User: A lysine near the end of a helix sits in the middle of this site on bacterial spermidine N(1)-acetyltransferase. How does my antibody Fv meet it?

Target: MEIDLVHRRAEFQIIVAPDQQGKGIATRATRLALDYGFKVLNLHKIFLHVDKENAKAIHVYTKLGFQPEGELVDEFFANGQYRSVLRMYMLQKSYLNKA

Starting Fv: VH: EVQLVESGGGLVQPGGSLRLSCAASGFTISNNIMNWVRQAPGKGLEWVGEIIPKSFGSTTHYAESVKGRFTISRDDSKNSLYLQMNSLKTEDTAVYYCARQKGVFVSDSDDGDYSEPWGQGTTVTVSS VL: DIVMTQTPLSLSVTPGQPASISCKSSQSGFLGLLDFFLNWVLQKPGQSPQRLIYEVSNRDSGVPDRFSGSGSGTDFTLKISRVEAEDVGVYYCMQSADGYTFGQGTKLEIK

Co-folded model of the target and the binder:
Amino acid sequence: MEIDLVHRRAEFQIIVAPDQQGKGIATRATRLALDYGFKVLNLHKIFLHVDKENAKAIHVYTKLGFQPEGELVDEFFANGQYRSVLRMYMLQKSYLNKA
Amino acid sequence: EVQLVESGGGLVQPGGSLRLSCAASGFTISNNIMNWVRQAPGKGLEWVGEIIPKSFGSTTHYAESVKGRFTISRDDSKNSLYLQMNSLKTEDTAVYYCARQKGVFVSDSDDGDYSEPWGQGTTVTVSS
Amino acid sequence: DIVMTQTPLSLSVTPGQPASISCKSSQSGFLGLLDFFLNWVLQKPGQSPQRLIYEVSNRDSGVPDRFSGSGSGTDFTLKISRVEAEDVGVYYCMQSADGYTFGQGTKLEIK
């Protein structure tokens, strides 16, 4: 998680080694990161980036409660072409209201 | 009290069309993920499709078996969900349910009610 | 595509005895986040489905303490500590991350 305390926001990133997937590690790490960021660090906003073409990941993040906020056009070069990235966010007030 | 009531089922011939309705009470339908699920006679549950909350963009997703034939929509003024079914086939014969789904960490609140109820179902029979 | 596999598919239980239903997913799926989206649903005879358990182990409001969920990752279990006559029906495990995918269902009957 990359943190900006001046603006009270941070980027969410989670990477689970392939041999550790299927053990619930990503789920526990996600809950801990969001709880820590919103409840301990008092962050206003947590955001993430996802390949615009990764409909499955976008769908999962939406079901967690992340909303789209913008597109970063041609942000990465991969598989012989430039790829756009979707930025998605969650606000502290919304997180704490459900929690 | 949160409730969902499906209607509009009936007998229709193959190739025909039918529109199902799901009336919501006790909550605002556009604030929730809404799903259609069906159950063929004597069979298990099969997902049909969903519509995402208005604040999250109102996108729709469908099971492969119904893509291009079925359309999910919402009418906020009537607080109702719809399933437009076109080019119906005999394998579409089922009881159709609507169901509310909430986001895991964030969902537009309906006064703290995070239940995920199902309606009573409406029966669609596709037969010549 | 993810497949949810339940065992057993049928279960006949003497009242007061425990019951256990296994659900295994074909993959850890959904960025490894399946635990957030793992539900158990009961359909009693002649009724519409109703959710019993969400996020692996959380009971819905009004669900008796004798129902418990456990597991993580790809292996999940629903247990009923003492089966009662009102527990008859078909139990489904379900993922809700990317549409709904149901297991085949487990029919619970009283012996």
């Amino acid at each position: 998680m990359e943190i900006d305390l001046v603006h009270r926001r941070a980027e969410f990133q989670i990477i689970v080694a392939p041999d550790q997937q299927g053990k619930g590690i990503a789920t526990r790490a996600t809950r801990l990161a969001l709880d820590y960021g919103f409840k301990v660090l008092n962050l206003h906003k947590i955001f993430l980036h996802v390949d615009k073409e990764n409909a499955k990941a976008i769908h999962v993040y939406t079901k967690l409660g992340f909303q789209p906020e913008g597109e970063l056009v041609d942000e990465f070069f991969a598989n012989g072409q430039y790829r756009s990235v979707l930025r998605m966010y969650m606000l502290q007030k919304s997180y704490l209201n459900k929690a | 009290e949160v409730q969902l009531v499906e209607s509009g089922g009936g007998l229709v011939q193959p190739g025909g069309s039918l529109r199902l309705s799901c009336a919501a009470s006790g909550f605002t339908i556009s604030n929730n993920i809404m799903n259609w699920v069906r159950q063929a006679p004597g069979k298990g549950l099969e997902w049909v499709g969903e519509i995402i909350p208005k604040s999250f963009g109102s996108t729709t997703h469908y099971a492969e078996s119904v893509k291009g034939r079925f359309t999910i929509s919402r009418d906020d003024s009537k607080n109702s969900l719809y399933l437009q079914m076109n080019s119906l086939k005999t394998e579409d014969t089922a009881v159709y349910y609507c169901a509310r789904q909430k986001g895991v960490f964030v969902s537009d609140s309906d006064d703290g009610d995070y239940s995920e109820p199902w309606g009573q179902g409406t029966t669609v029979t596709v037969s010549s | 595509d993810i497949v949810m596999t339940q065992t057993p598919l049928s279960l006949s239980v003497t009242p007061g005895q425990p019951a256990s239903i296994s659900c295994k997913s074909s993959q850890s799926g959904f960025l490894g986040l399946l635990d957030f989206f793992l539900n158990w649903v009961l359909q009693k005879p002649g009724q519409s489905p109703q959710r019993l358990i969400y996020e692996v182990s959380n009971r819905d409001s009004g669900v008796p303490d004798r129902f418990s969920g456990s597991g993580s990752g790809t292996d999940f279990t629903l247990k009923i500590s003492r089966v009662e006559a009102e527990d008859v029906g078909v139990y489904y495990c379900m993922q809700s991350a990317d549409g709904y995918t149901f297991g085949q269902g487990t029919k619970l009957e009283i012996k």

Reply: That lysine, target Lys63, forms a salt bridge with heavy-chain Glu50. Beside it, heavy-chain Phe105 and light-chain Phe36 and Phe37 gather around target Leu64. Numbering is sequential along each chain, not by an antibody scheme. Every structure here, and every gain, loss or lack of change, is computed rather than measured.

User: What does heavy-chain Y114D do?

Reply: It is expected to bind about as well as the start, which remains the current lead. Tyr114 in CDR-H3 rests against target Lys98. Aspartate keeps that contact and adds a salt bridge, but the heavy-chain Val104 backbone loses its hydrogen bond to the same lysine, perhaps cancelling the gain.

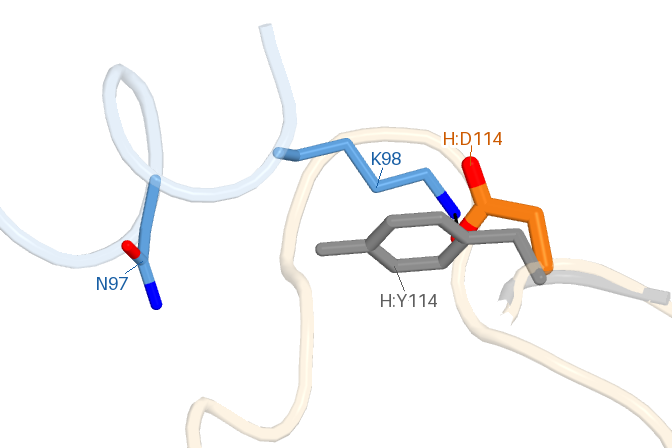
Heavy-chain Y114D beside target Asn97 and Lys98, with the old side chain gray, the new one orange and target residues blue. Throughout, dashed lines are the polar contacts of just the one model drawn; the text goes by what most predictions agree on, which may be fewer bonds.

User: And heavy-chain F105L with light-chain L31R and F36R?

Reply: This variant is expected to be a far weaker binder. The original residues cover largely nonpolar surface, including target Leu34, Val60, Leu64 and Met90. The variant cannot be placed reliably, so its contacts are unknown, but charged arginines and the loss of a ring at 105 plausibly suit that surface poorly.

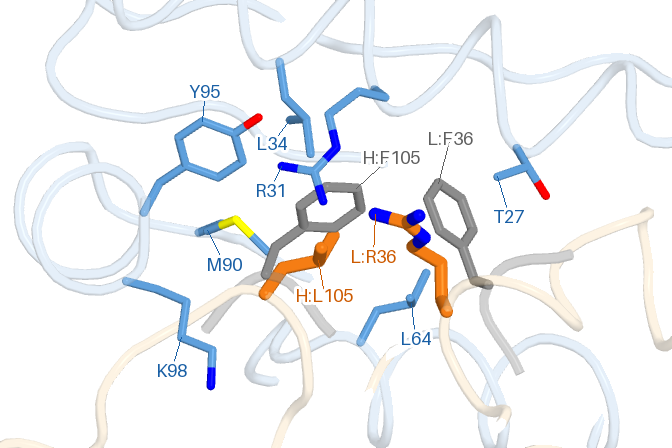
Heavy-chain F105L and light-chain F36R near target Arg31, Leu34, Leu64 and Met90.

User: What about light-chain L31P, G32W and E55W?

Reply: A much weaker binder is expected, again without a dependable pose. In the current lead, Leu31 touches target Ala57, Val60 and Tyr61, the Gly32 backbone bonds to target Thr27, and Glu55 pairs with target Arg31. Tryptophan cannot keep that salt bridge, and the other replacements may distort CDR-L1.

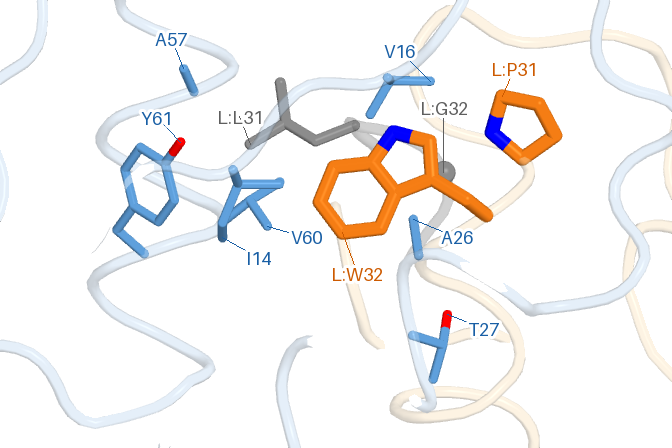
Light-chain G32W and L31P near target Thr27, Ala57, Val60 and Tyr61.

User: How do light-chain F30D and F37Y fare?

Reply: Together they are expected to make a far weaker binder. Position 30 leaves target Val60 for Lys56, while Tyr37 keeps the old ring's contacts and adds a hydrogen bond to the Val60 backbone. Light-chain Phe36 also loses target Arg31. Removing nonpolar cover or burying a hydroxyl could be costly, but the two cannot be separated.

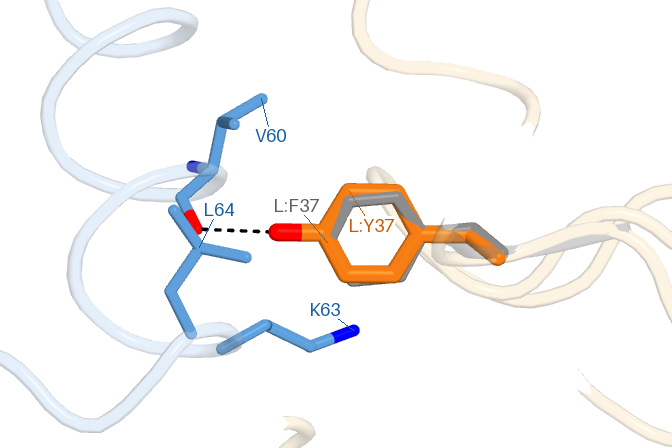
Light-chain F37Y with target Val60, Lys63 and Leu64.

User: And light-chain F36W alone?

Reply: It is expected to be a weaker binder. Phe36 lies against target Thr27, Thr30, Arg31 and Leu64. Tryptophan loses Thr30, and heavy-chain Glu50 loses its hydrogen bond to target His59. The larger ring may fit less well between the helices and shift the Fv.

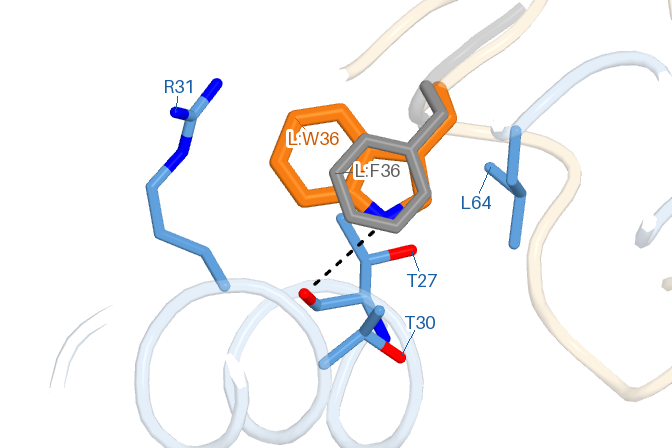
Light-chain F36W among target Thr27, Thr30, Arg31 and Leu64.

User: Suppose light-chain F36W comes with light-chain G32M and heavy-chain V106T?

Reply: That too is expected to bind more weakly than the current lead. Trp36 keeps the phenylalanine's contacts here, but Met32 lacks glycine's backbone bond to target Thr27. Val106 sat against target Gly65, Met90 and Ser94, whereas the more polar threonine only grazes Ser94. CDR-H3 backbone bonds to target Lys98 also go, and the contacts gained elsewhere apparently do not compensate.

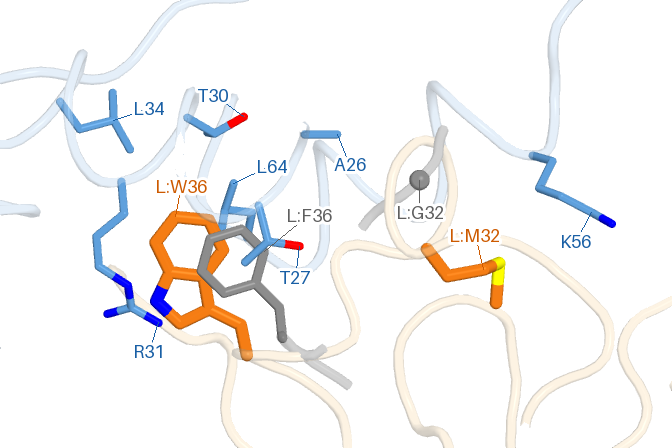
Light-chain F36W and G32M near target Thr27, Arg31, Lys56 and Leu64.

User: What of heavy-chain F56W with light-chain F30L and F36L?

Reply: Expected binding is essentially unchanged. Trp56 keeps target Thr62, Gly65 and Gln67 but loses Phe66, Leu30 still meets target Val60, and Leu36 retains only target Thr27. New contacts from heavy-chain Phe105 to target Thr30, and from heavy-chain Ser107 to target Ser94 and Lys98, may offset the losses.

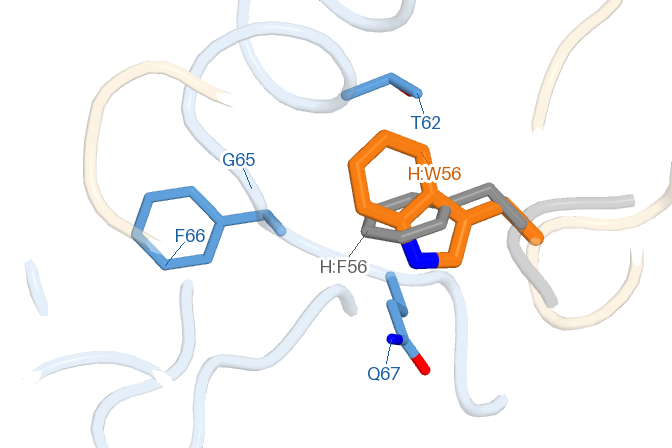
Heavy-chain F56W beside target Thr62, Gly65, Phe66 and Gln67.

User: What happens with heavy-chain E50F?

Reply: The variant is expected to be a far weaker binder. Glu50 in CDR-H2 pairs with target Lys63 and hydrogen-bonds to target His59, and a phenyl ring can do neither. No trustworthy pose emerges, but this single replacement suggests that the acid, or the limited room it occupies, matters greatly.

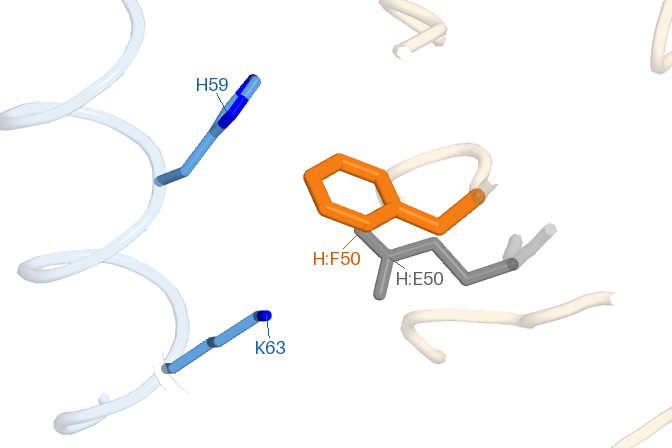
Heavy-chain E50F with target His59 and Lys63.

User: And heavy-chain S55D, F56V and Q101E?

Reply: Neither a stronger nor a weaker binder is expected. Glu101 adds a salt bridge to target Lys63, which glutamine only leaned on. However, position 55 loses its backbone bond to target Gln67, and Val56 reaches only target Thr62. The changes may balance out.

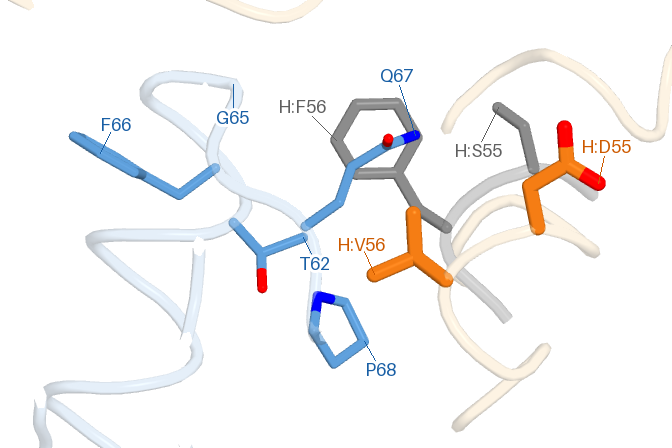
Heavy-chain F56V and S55D near target Thr62, Phe66 and Gln67.

User: How about light-chain S28M?

Reply: It is expected to be a comparable binder. The contact moves from target Gln21 to neighbouring Gly22, so the longer side chain seems merely to trade one loop contact for another.

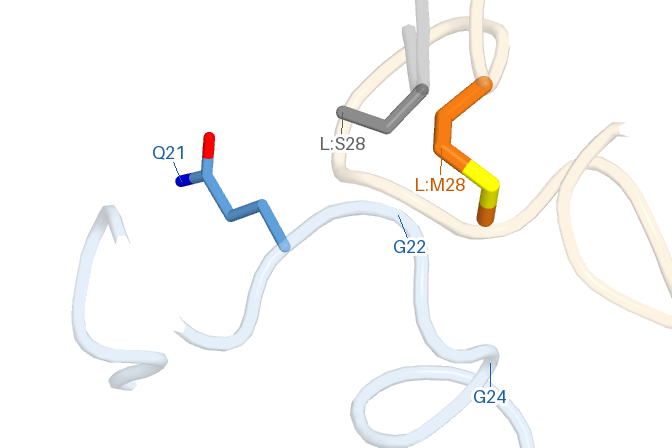
Light-chain S28M beside target Gln21, Gly22 and Gly24.

User: What do light-chain L34S, F36Q and F37Y do?

Reply: They are expected to give a much weaker binder. Leu34 only brushes target Thr27, but both phenylalanines cover target Leu64. The new pose is too uncertain to read, though making this stretch of CDR-L1 more polar probably undermines that packing.

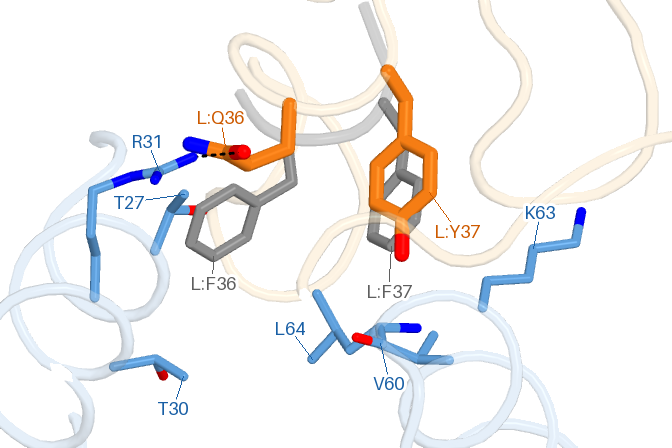
Light-chain F36Q and F37Y near target Thr27, Val60, Lys63 and Leu64.

User: And heavy-chain F56N with light-chain A97M?

Reply: This variant is expected to be a stronger binder and becomes the current lead. Where Phe56 simply lay over target Thr62 and the following loop, asparagine hydrogen-bonds to Thr62 and the target Phe66 backbone. Ala97 in CDR-L3 hardly reached the target, whereas Met97 rests on target Val60 and bonds through its backbone to target Lys63. CDR-L1 also shifts, with light-chain Leu31 leaving target Ala57 and Val60 for Ile14. Either replacement, or both, could supply the gain.

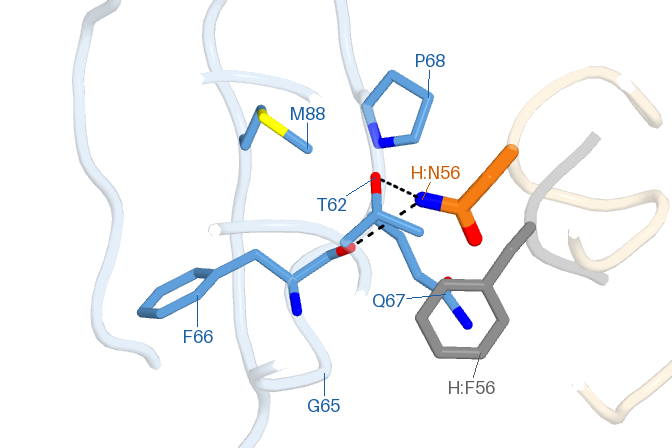
Heavy-chain F56N beside target Thr62, Gly65, Phe66 and Gln67.

User: What does heavy-chain Y114D do on this background?

Reply: Here a stronger binder is expected, and the replacement joins the current lead. Tyr114 touched target Asn97 and Lys98 and bonded to the Asn97 backbone. Aspartate keeps Lys98 and bonds to the target Ala99 backbone instead. Heavy-chain Ser107 gains a backbone bond with target Ser94, and heavy-chain Ser55 and Asn56 gain contacts with target Gln67. Since the same replacement was neutral earlier, its value seems to depend on how the surrounding loops sit.

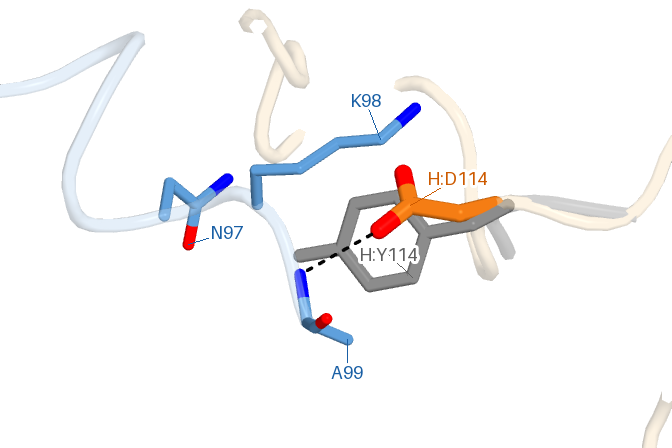
Heavy-chain Y114D with target Asn97, Lys98 and Ala99.

User: What about light-chain F30W, L31T and D98Q?

Reply: The combination is expected to be a weaker binder, so it is not kept. Position 30 gives up target Val60 and gains Val16, and position 31 moves from target Ile14 to Val16. Gln98 bonds to target His59, which aspartate only skimmed, but hydrogen bonds to target Gln21 and Gln67 disappear elsewhere. Poorer nonpolar packing by CDR-L1 may contribute.

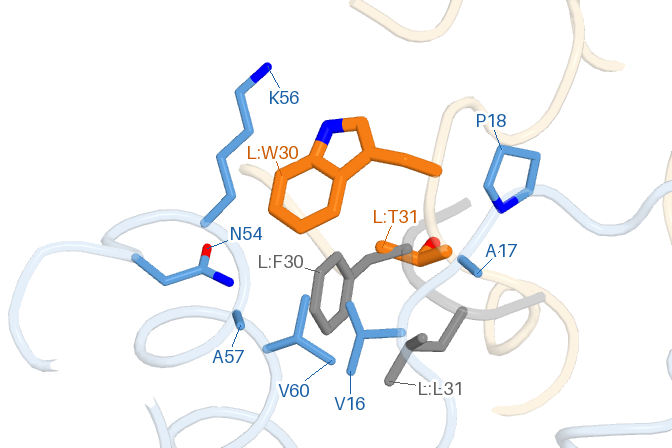
Light-chain F30W and L31T near target Val16, Lys56, Ala57 and Val60, with the old binder laid onto the new pose.

User: And heavy-chain G103Q, S109P and E116D?

Reply: These are expected to produce a stronger binder, and all are carried forward. Gln103 keeps glycine's backbone bond to target Lys98, while its side chain reaches target Lys63 and Gly65 and bonds to the target Thr62 backbone. Pro109 settles against target Asn97, which serine scarcely met, and may stiffen the loop. Position 116 has no lasting target contact before or after. Heavy-chain Ser107 gains hydrogen bonds to target Asn97 and Lys98, although bonds to target Gln67 and Ala99 are lost elsewhere. No single replacement can take the credit.

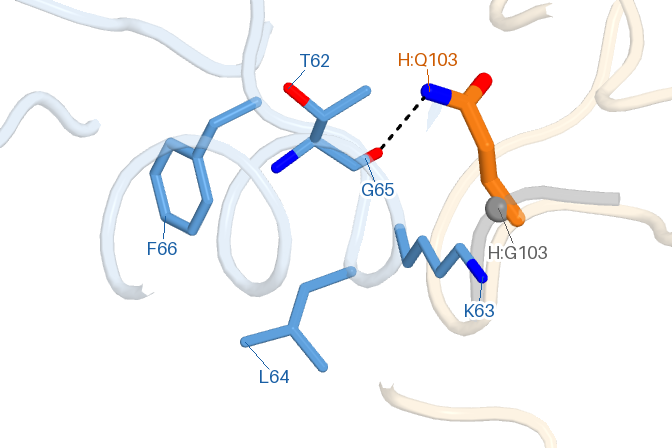
Heavy-chain G103Q beside target Thr62, Lys63 and Gly65.

User: Which design is best overall, and what does this target want?

Reply: The best carries heavy-chain F56N, G103Q, S109P, Y114D and E116D with light-chain A97M. It is expected to be a far stronger binder than the start, and its interface is predicted with confidence.

Its sequence: VH: EVQLVESGGGLVQPGGSLRLSCAASGFTISNNIMNWVRQAPGKGLEWVGEIIPKSNGSTTHYAESVKGRFTISRDDSKNSLYLQMNSLKTEDTAVYYCARQKQVFVSDPDDGDDSDPWGQGTTVTVSS VL: DIVMTQTPLSLSVTPGQPASISCKSSQSGFLGLLDFFLNWVLQKPGQSPQRLIYEVSNRDSGVPDRFSGSGSGTDFTLKISRVEAEDVGVYYCMQSMDGYTFGQGTKLEIK

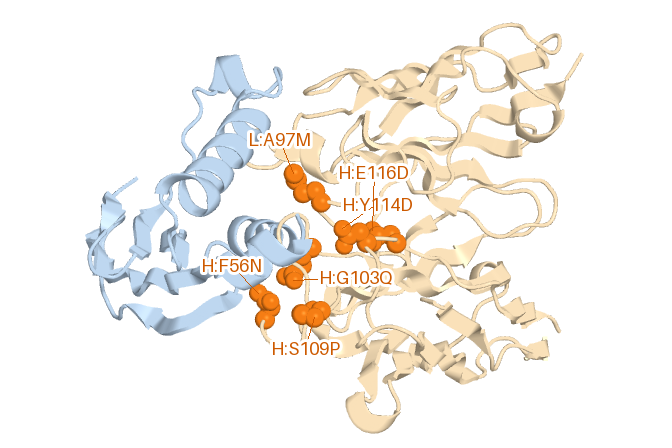
The whole final complex, with the target pale blue, the binder pale orange and side chains that differ from the start as orange spheres.

The predictions favor an acid at heavy-chain 50, facing target Lys63 and His59, next to a nonpolar core. There, heavy-chain Phe105 and Val106 and light-chain Phe30, Phe36, Phe37 and Met97 cover target Val60, Leu64 and Met90, with light-chain Glu55 pairing with target Arg31 alongside.

Around that core, they favor amides at heavy-chain 56 and 103 that bond to the target backbone where the helix ends, though each arrived with other replacements. Near target Asn97 and Lys98, they favor heavy-chain Ser107 and Pro109 and, depending on the background, Asp114.

They argue against phenylalanine at heavy-chain 50, tryptophan at light-chain 36, and combinations that put charged or polar side chains at light-chain 30, 31, 36 and 37.